Scientist: The target is a DUF3024 domain-containing protein: MAVISLLQRQIERRAALVCDNRNQSLPAELGKSGFESIENGVQFMQSHFKLDSAHCDYTSPVAKVIWEEESNLWALYVPSGSGETPEWVPYPYLSKSGDLTALIREVEKDPKAYFWS

The starting minibinder is: SSPEEAKKRFIRRQLRRRLRFLRHNLRRLERKKKKNGGKLSPAEERRYQMLISMIRISKMKLRAASQ

Folding the sequences together gives this model.
Amino acid sequence: MAVISLLQRQIERRAALVCDNRNQSLPAELGKSGFESIENGVQFMQSHFKLDSAHCDYTSPVAKVIWEEESNLWALYVPSGSGETPEWVPYPYLSKSGDLTALIREVEKDPKAYFWS
Amino acid sequence: SSPEEAKKRFIRRQLRRRLRFLRHNLRRLERKKKKNGGKLSPAEERRYQMLISMIRISKMKLRAASQ
């Protein structure tokens, strides 16, 4: 098994736990935390449903966590910009770390109110 | 514009979108209450109060991001 595959499964497992923990705290109608796998990482989002619909009305970008091979560090990005496609910029309070747990805790707890609106 | 200003614009846009969404859901619940003789279930009442609280918080955040 390649090192990238192991790292990918690790971040996916941690992302699922973040989303599960957050969703236990909030009604799904106010926004559901989720993630999707991307190349070398995950992207977090929040899905919003109309009151009487099972269909997602819209999804808001939240965070992106990516393994950087060049530095052997995890990188944490936040969405920015004015376009329909977000401009992903480094999270200024903890932009990179070898400690995935620190980054995941930052996303889950959102102490600076940067991720989950 | 600066990265800080770009992030503030993004936050404001997301908060405005969230407010439209929350207000829409609040109005739908108010219409349901009217149709049910002024009554909501206990779960619907908790949701109603949560919507009110989230709208209040989102408006405060929007004002802060608009400084």

Colleague: None of these binders has been made or tested; all structures and binding effects are predictions.

Scientist: Binder P3 grazes target S80, and binder R17 rests against target Y58. Is P3T with R17Y likely to strengthen binding?

Colleague: No, it probably weakens it. No reliable pose emerges, so contacts cannot tell us which edit is responsible. The starting design remains the parent.

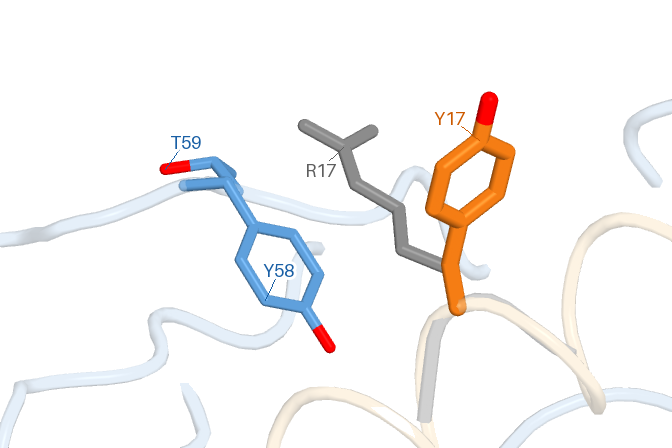
R17Y is overlaid on the parent's pose near target Y58 and T59, with the old side chain gray, the new one orange and target residues blue. Only one of the repeated predictions is pictured each time, with dashes for its possible hydrogen bonds; the text counts only contacts that most of the models share.

Scientist: Binder M54 sits against target L30, while binder K61 brushes target S117. Is the M54L, K61T variant worse at binding than the parent?

Colleague: Yes, it is predicted to be worse, and its placement is uncertain. Branched leucine might fit target L30 less well than flexible methionine, but either edit could be responsible.

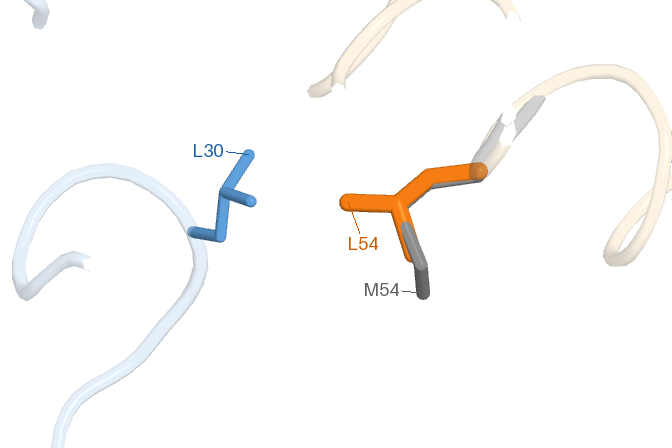
M54L is overlaid on the parent's pose beside target L30.

Scientist: Binder Q14 lightly touches target S60, P61 and S117. What happens to affinity with Q14S plus R17F, at the contact with target Y58?

Colleague: Predicted affinity falls, with no dependable pose. Both variants placing a ring at binder position 17 lose ground, which suggests arginine suits it, though each includes another edit.

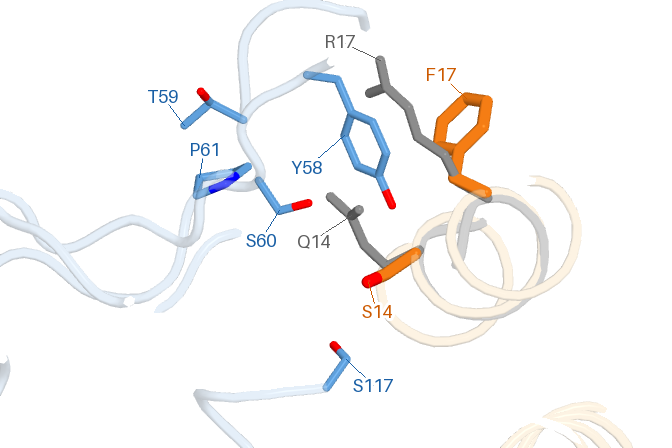
R17F and Q14S are overlaid on the parent's pose near target Y58, S60, P61 and S117.

Scientist: Binder A6 just reaches target S80 and G81. If the binder carried A6N, would binding get stronger?

Colleague: No, modelled binding stays about the same, so the parent stands. N6 hydrogen-bonds to target G81 backbone to backbone, which needs no asparagine side chain.

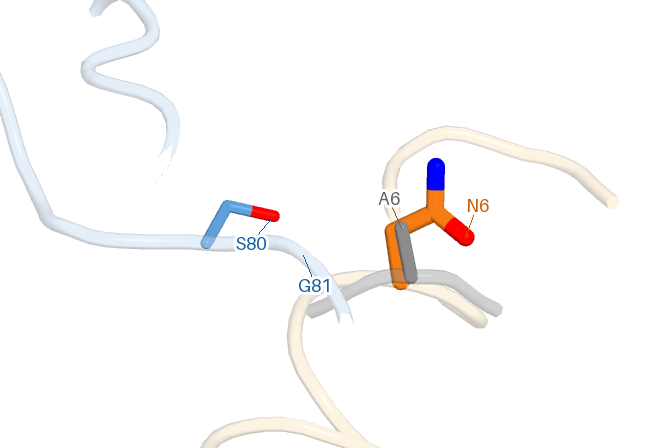
A6N is shown beside target S80 and G81.

Scientist: Binder R28 lies against target L51. Is R28Y likely to strengthen binding?

Colleague: Yes, the predicted gain is large, and this becomes the parent. Y28 covers target L51 and D52, probably offering that loop a broader, firmer surface. Binder H24 and N25 now meet target K50, and H24 hydrogen-bonds to target D52, although binder R13 loses its bond to target G81.

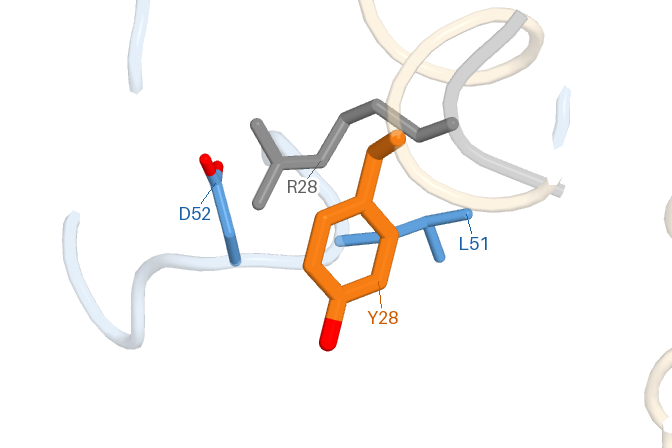
R28Y is shown with target L51 and D52.

Scientist: Binder F21 nestles among target H48, F49, K50 and Y58, and binder K61 now hydrogen-bonds to the backbone of target S117. Is the F21Y, K61L variant worse than the parent?

Colleague: Yes, predicted binding is far worse, with no trustworthy pose. The added hydroxyl may crowd the site, and leucine cannot make lysine's side-chain bond, but these possibilities cannot be separated.

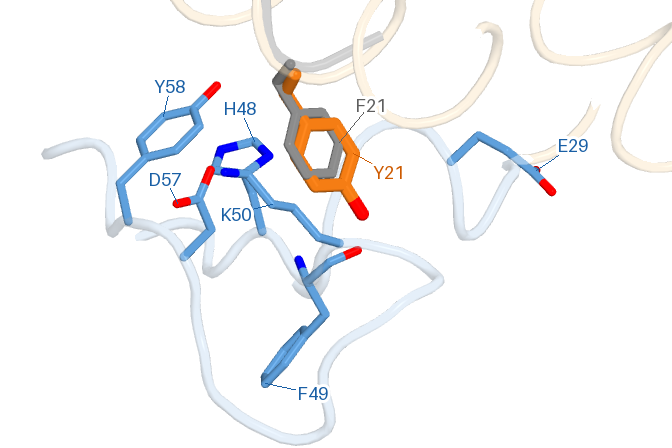
F21Y is overlaid on the parent's pose among target H48, F49, K50 and Y58.

Scientist: What happens to affinity when F21N replaces that same ring, and L29K replaces a binder leucine touching target L51?

Colleague: Computed affinity rises, and both edits join Y28 in the parent. N21 hydrogen-bonds to the target's F49 backbone and D57 while still touching Y58, so a small amide seems to satisfy polar groups that phenylalanine cannot. Binder K29 forms a salt bridge with target E29, and binder R18 trades a bond to target W116 for contacts with target L30, H48 and Y58. This variant alone cannot divide the credit.

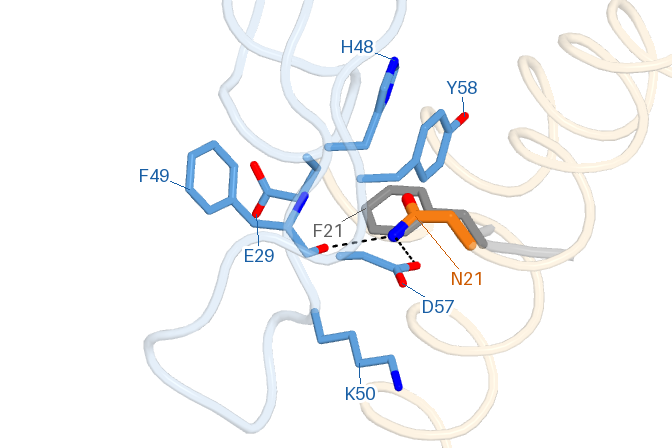
F21N is shown among target H48, F49, D57 and Y58.

Scientist: Binder M50 leans on target P27. Would M50A make binding stronger?

Colleague: No, it is expected to stay about the same, and the parent keeps M50. Alanine only skims target P27 and L30, suggesting that methionine's packing adds little.

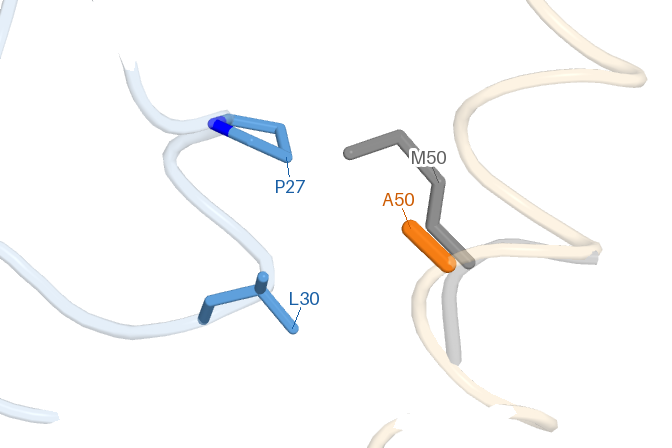
M50A is shown near target P27 and L30.

Scientist: Binder K7 hydrogen-bonds with the target's P79 and S80 and touches its Y114. Is K7I likely to strengthen binding?

Colleague: No, it is probably neutral, and the parent keeps K7. Isoleucine contacts target V78, V89, P92 and Y114, and binder I11 also reaches that tyrosine. The added nonpolar packing may simply offset the lost bonds.

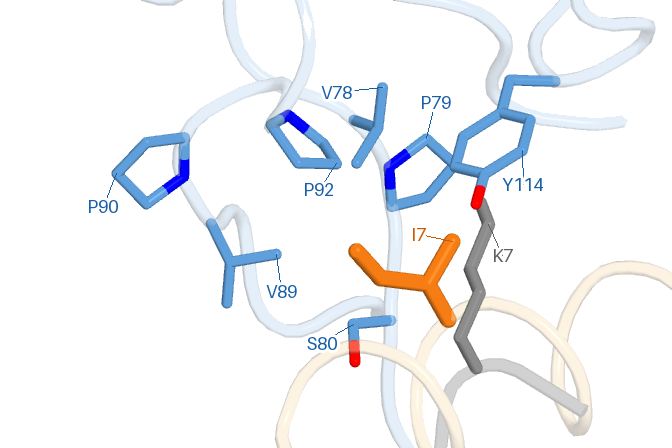
K7I is shown with target V78, P79, V89, P92 and Y114.

Scientist: K29L removes the binder's salt bridge to target E29. Is that variant worse than the parent?

Colleague: No, their predicted binding is comparable, and K29 stays. The restored leucine and binder R47 both settle against target L51. Since position 29 accepts either residue, F21N probably accounts for the earlier pair's gain.

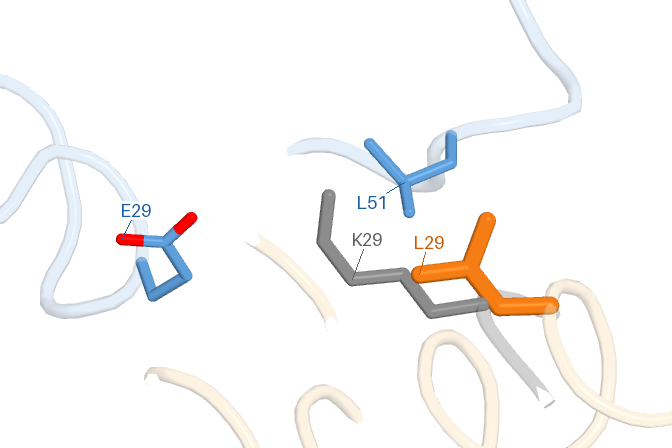
K29L is shown with target E29 and L51.

Scientist: Binder N25 hydrogen-bonds to the backbone of target F49 and L51 and packs against the latter. What happens to affinity with N25S?

Colleague: Predicted affinity falls sharply. Serine hardly reaches target L51, and binder A6, F10 and R18 each lose a contact too. Its short hydroxyl presumably cannot bridge two backbone sites as the amide does.

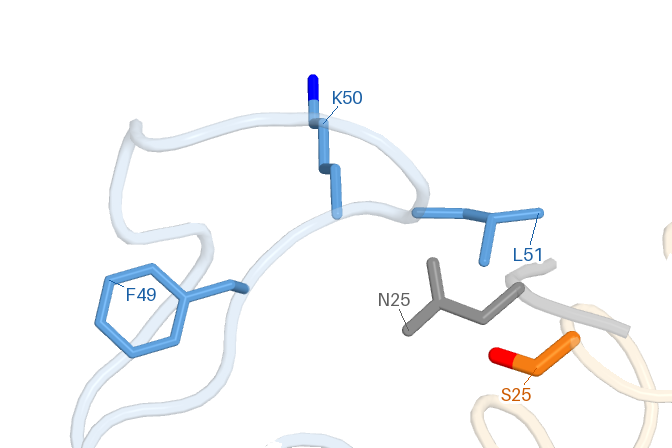
N25S is shown beside target F49, K50 and L51.

Scientist: Binder H24 touches target K50 and bonds to target D52. If the binder carried H24R, plus M50A at the contact with target P27, would binding get stronger?

Colleague: No, modelled binding weakens greatly. The binder shifts, and neither new residue keeps a stable contact. M50A alone is neutral, which points to H24R or the combination. Arginine may be too long for histidine's place, or be repelled by target K50.

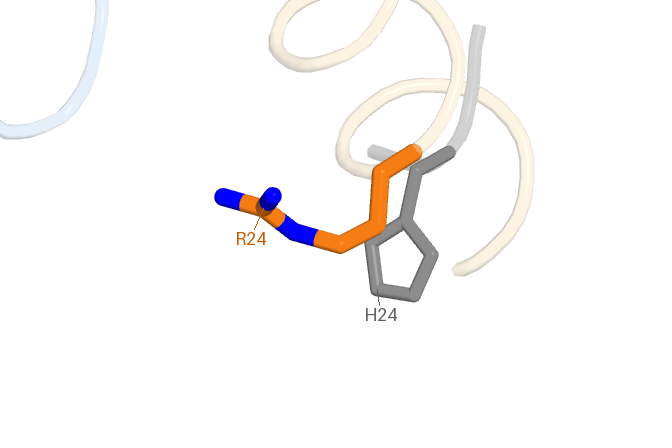
H24R is shown with the parent overlaid on the variant's pose and no target residue close enough to draw.

Scientist: Binder F10 lies against target P61, P79 and S80, the last of which binder P3 grazes. Is P3E with F10V likely to strengthen binding?

Colleague: No, it probably weakens it severely, and no reliable pose emerges. Valine may be too small to span two prolines as an aromatic ring can, although P3E could contribute.

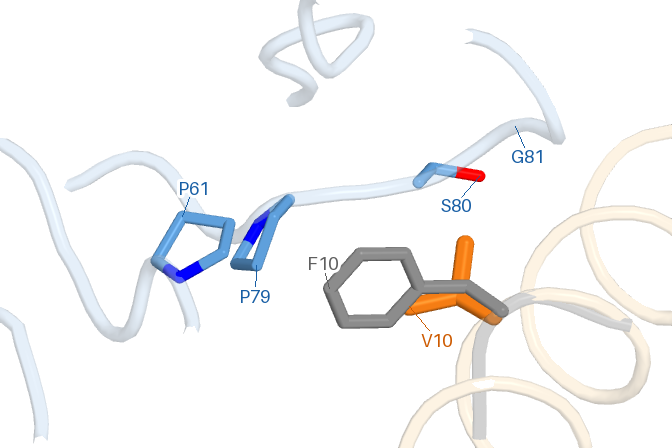
F10V is overlaid on the parent's pose near target P61, P79 and S80.

Scientist: Binder R13 bonds to the backbone of target G83, and binder L22 brushes target E29 and L30. Is the R13N, L22H variant worse than the parent?

Colleague: Yes, it is predicted to be much worse, with uncertain placement. Asparagine may fall short of the target loop, or histidine may disturb local packing.

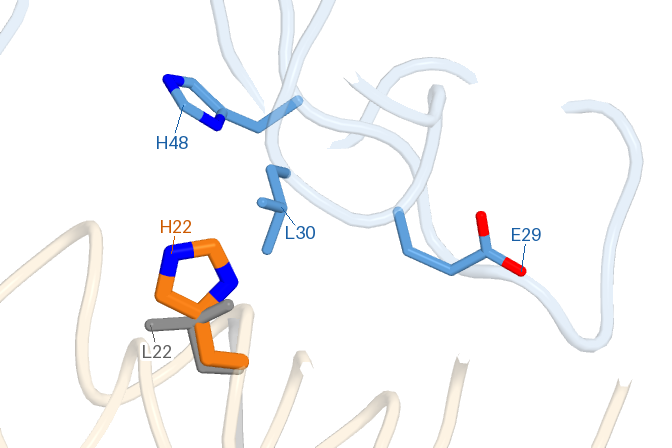
L22H is overlaid on the parent's pose near target E29, L30 and H48.

Scientist: What happens to affinity when R13Q alone changes that contact with target G83?

Colleague: Computed affinity drops steeply, again without a dependable pose. This isolates binder position 13. Glutamine can also donate hydrogen bonds, so arginine's reach or positive charge probably matters.

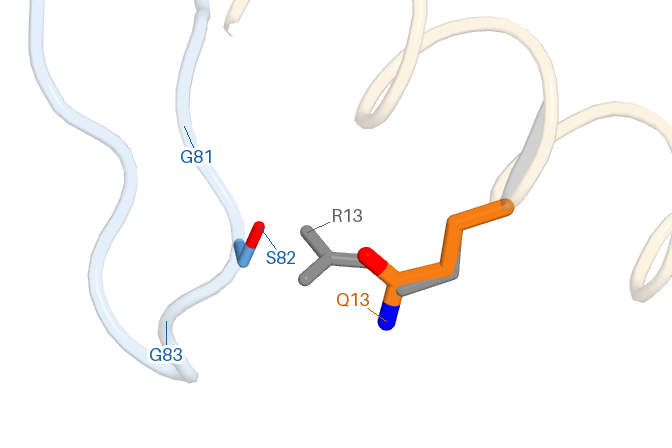
R13Q is overlaid on the parent's pose beside target G81, S82 and G83.

Scientist: Binder E44 has no lasting target contact, while binder R47 touches target P27 and forms a salt bridge with target E29. Would E44D with R47I make binding stronger?

Colleague: No, predicted binding stays about the same, and the parent stands. D44 remains unengaged and I47 still meets target P27. Both salt bridges to target E29, from binder R47 and K29, disappear, so they seem dispensable, though new contacts from binder K7, R13 and M50 may compensate.

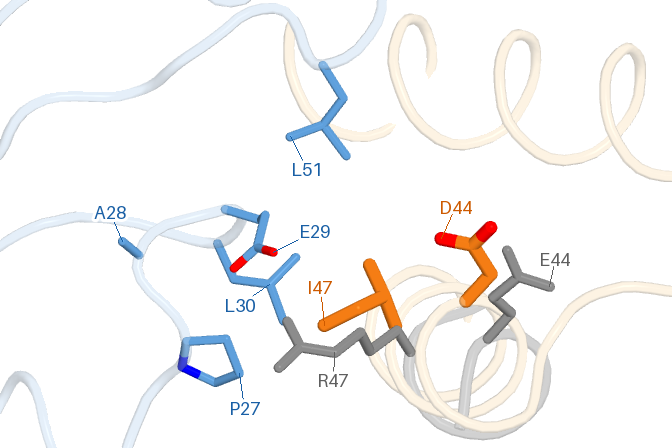
R47I and E44D are shown with target P27, E29 and L30.

Scientist: Which design is best overall?

Colleague: The one carrying R28Y, F21N and L29K, predicted to bind far better than the start: SSPEEAKKRFIRRQLRRRLRNLRHNLRYKERKKKKNGGKLSPAEERRYQMLISMIRISKMKLRAASQ

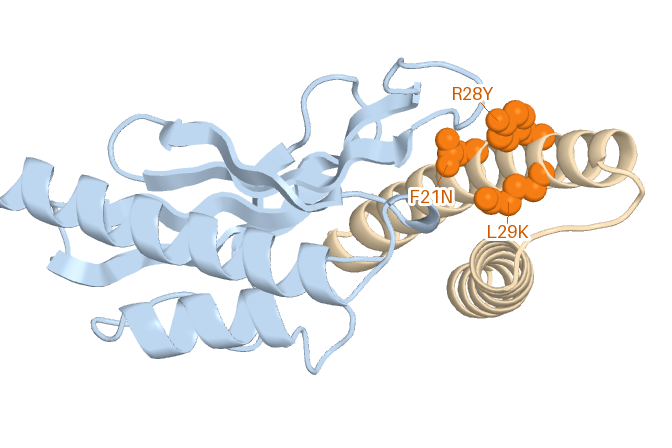
The final complex is shown with the target pale blue, the binder pale orange and side chains that differ from the start as orange spheres.

Scientist: What does this target want from a binder?

Colleague: The predictions favor an interface carried mainly by the binder's first helix. The clearest preferences are tyrosine at 28 over target L51 and D52, asparagines at 21 and 25 bonding to the target backbone at F49 and L51, and arginine at 13 reaching the target's G83 loop. Paired edits suggest also keeping the binder's aromatic F10 against the target prolines, long R17 on target Y58 and compact, polar H24 beside target D52.

Binder positions 6, 7, 29, 44, 47 and 50 tolerate the replacements tried, and salt bridges to target E29 look optional. The predictions argue against shortening binder R13 or N25 and, less certainly, against a small residue at 10, a ring at 17, tyrosine at 21 or arginine at 24.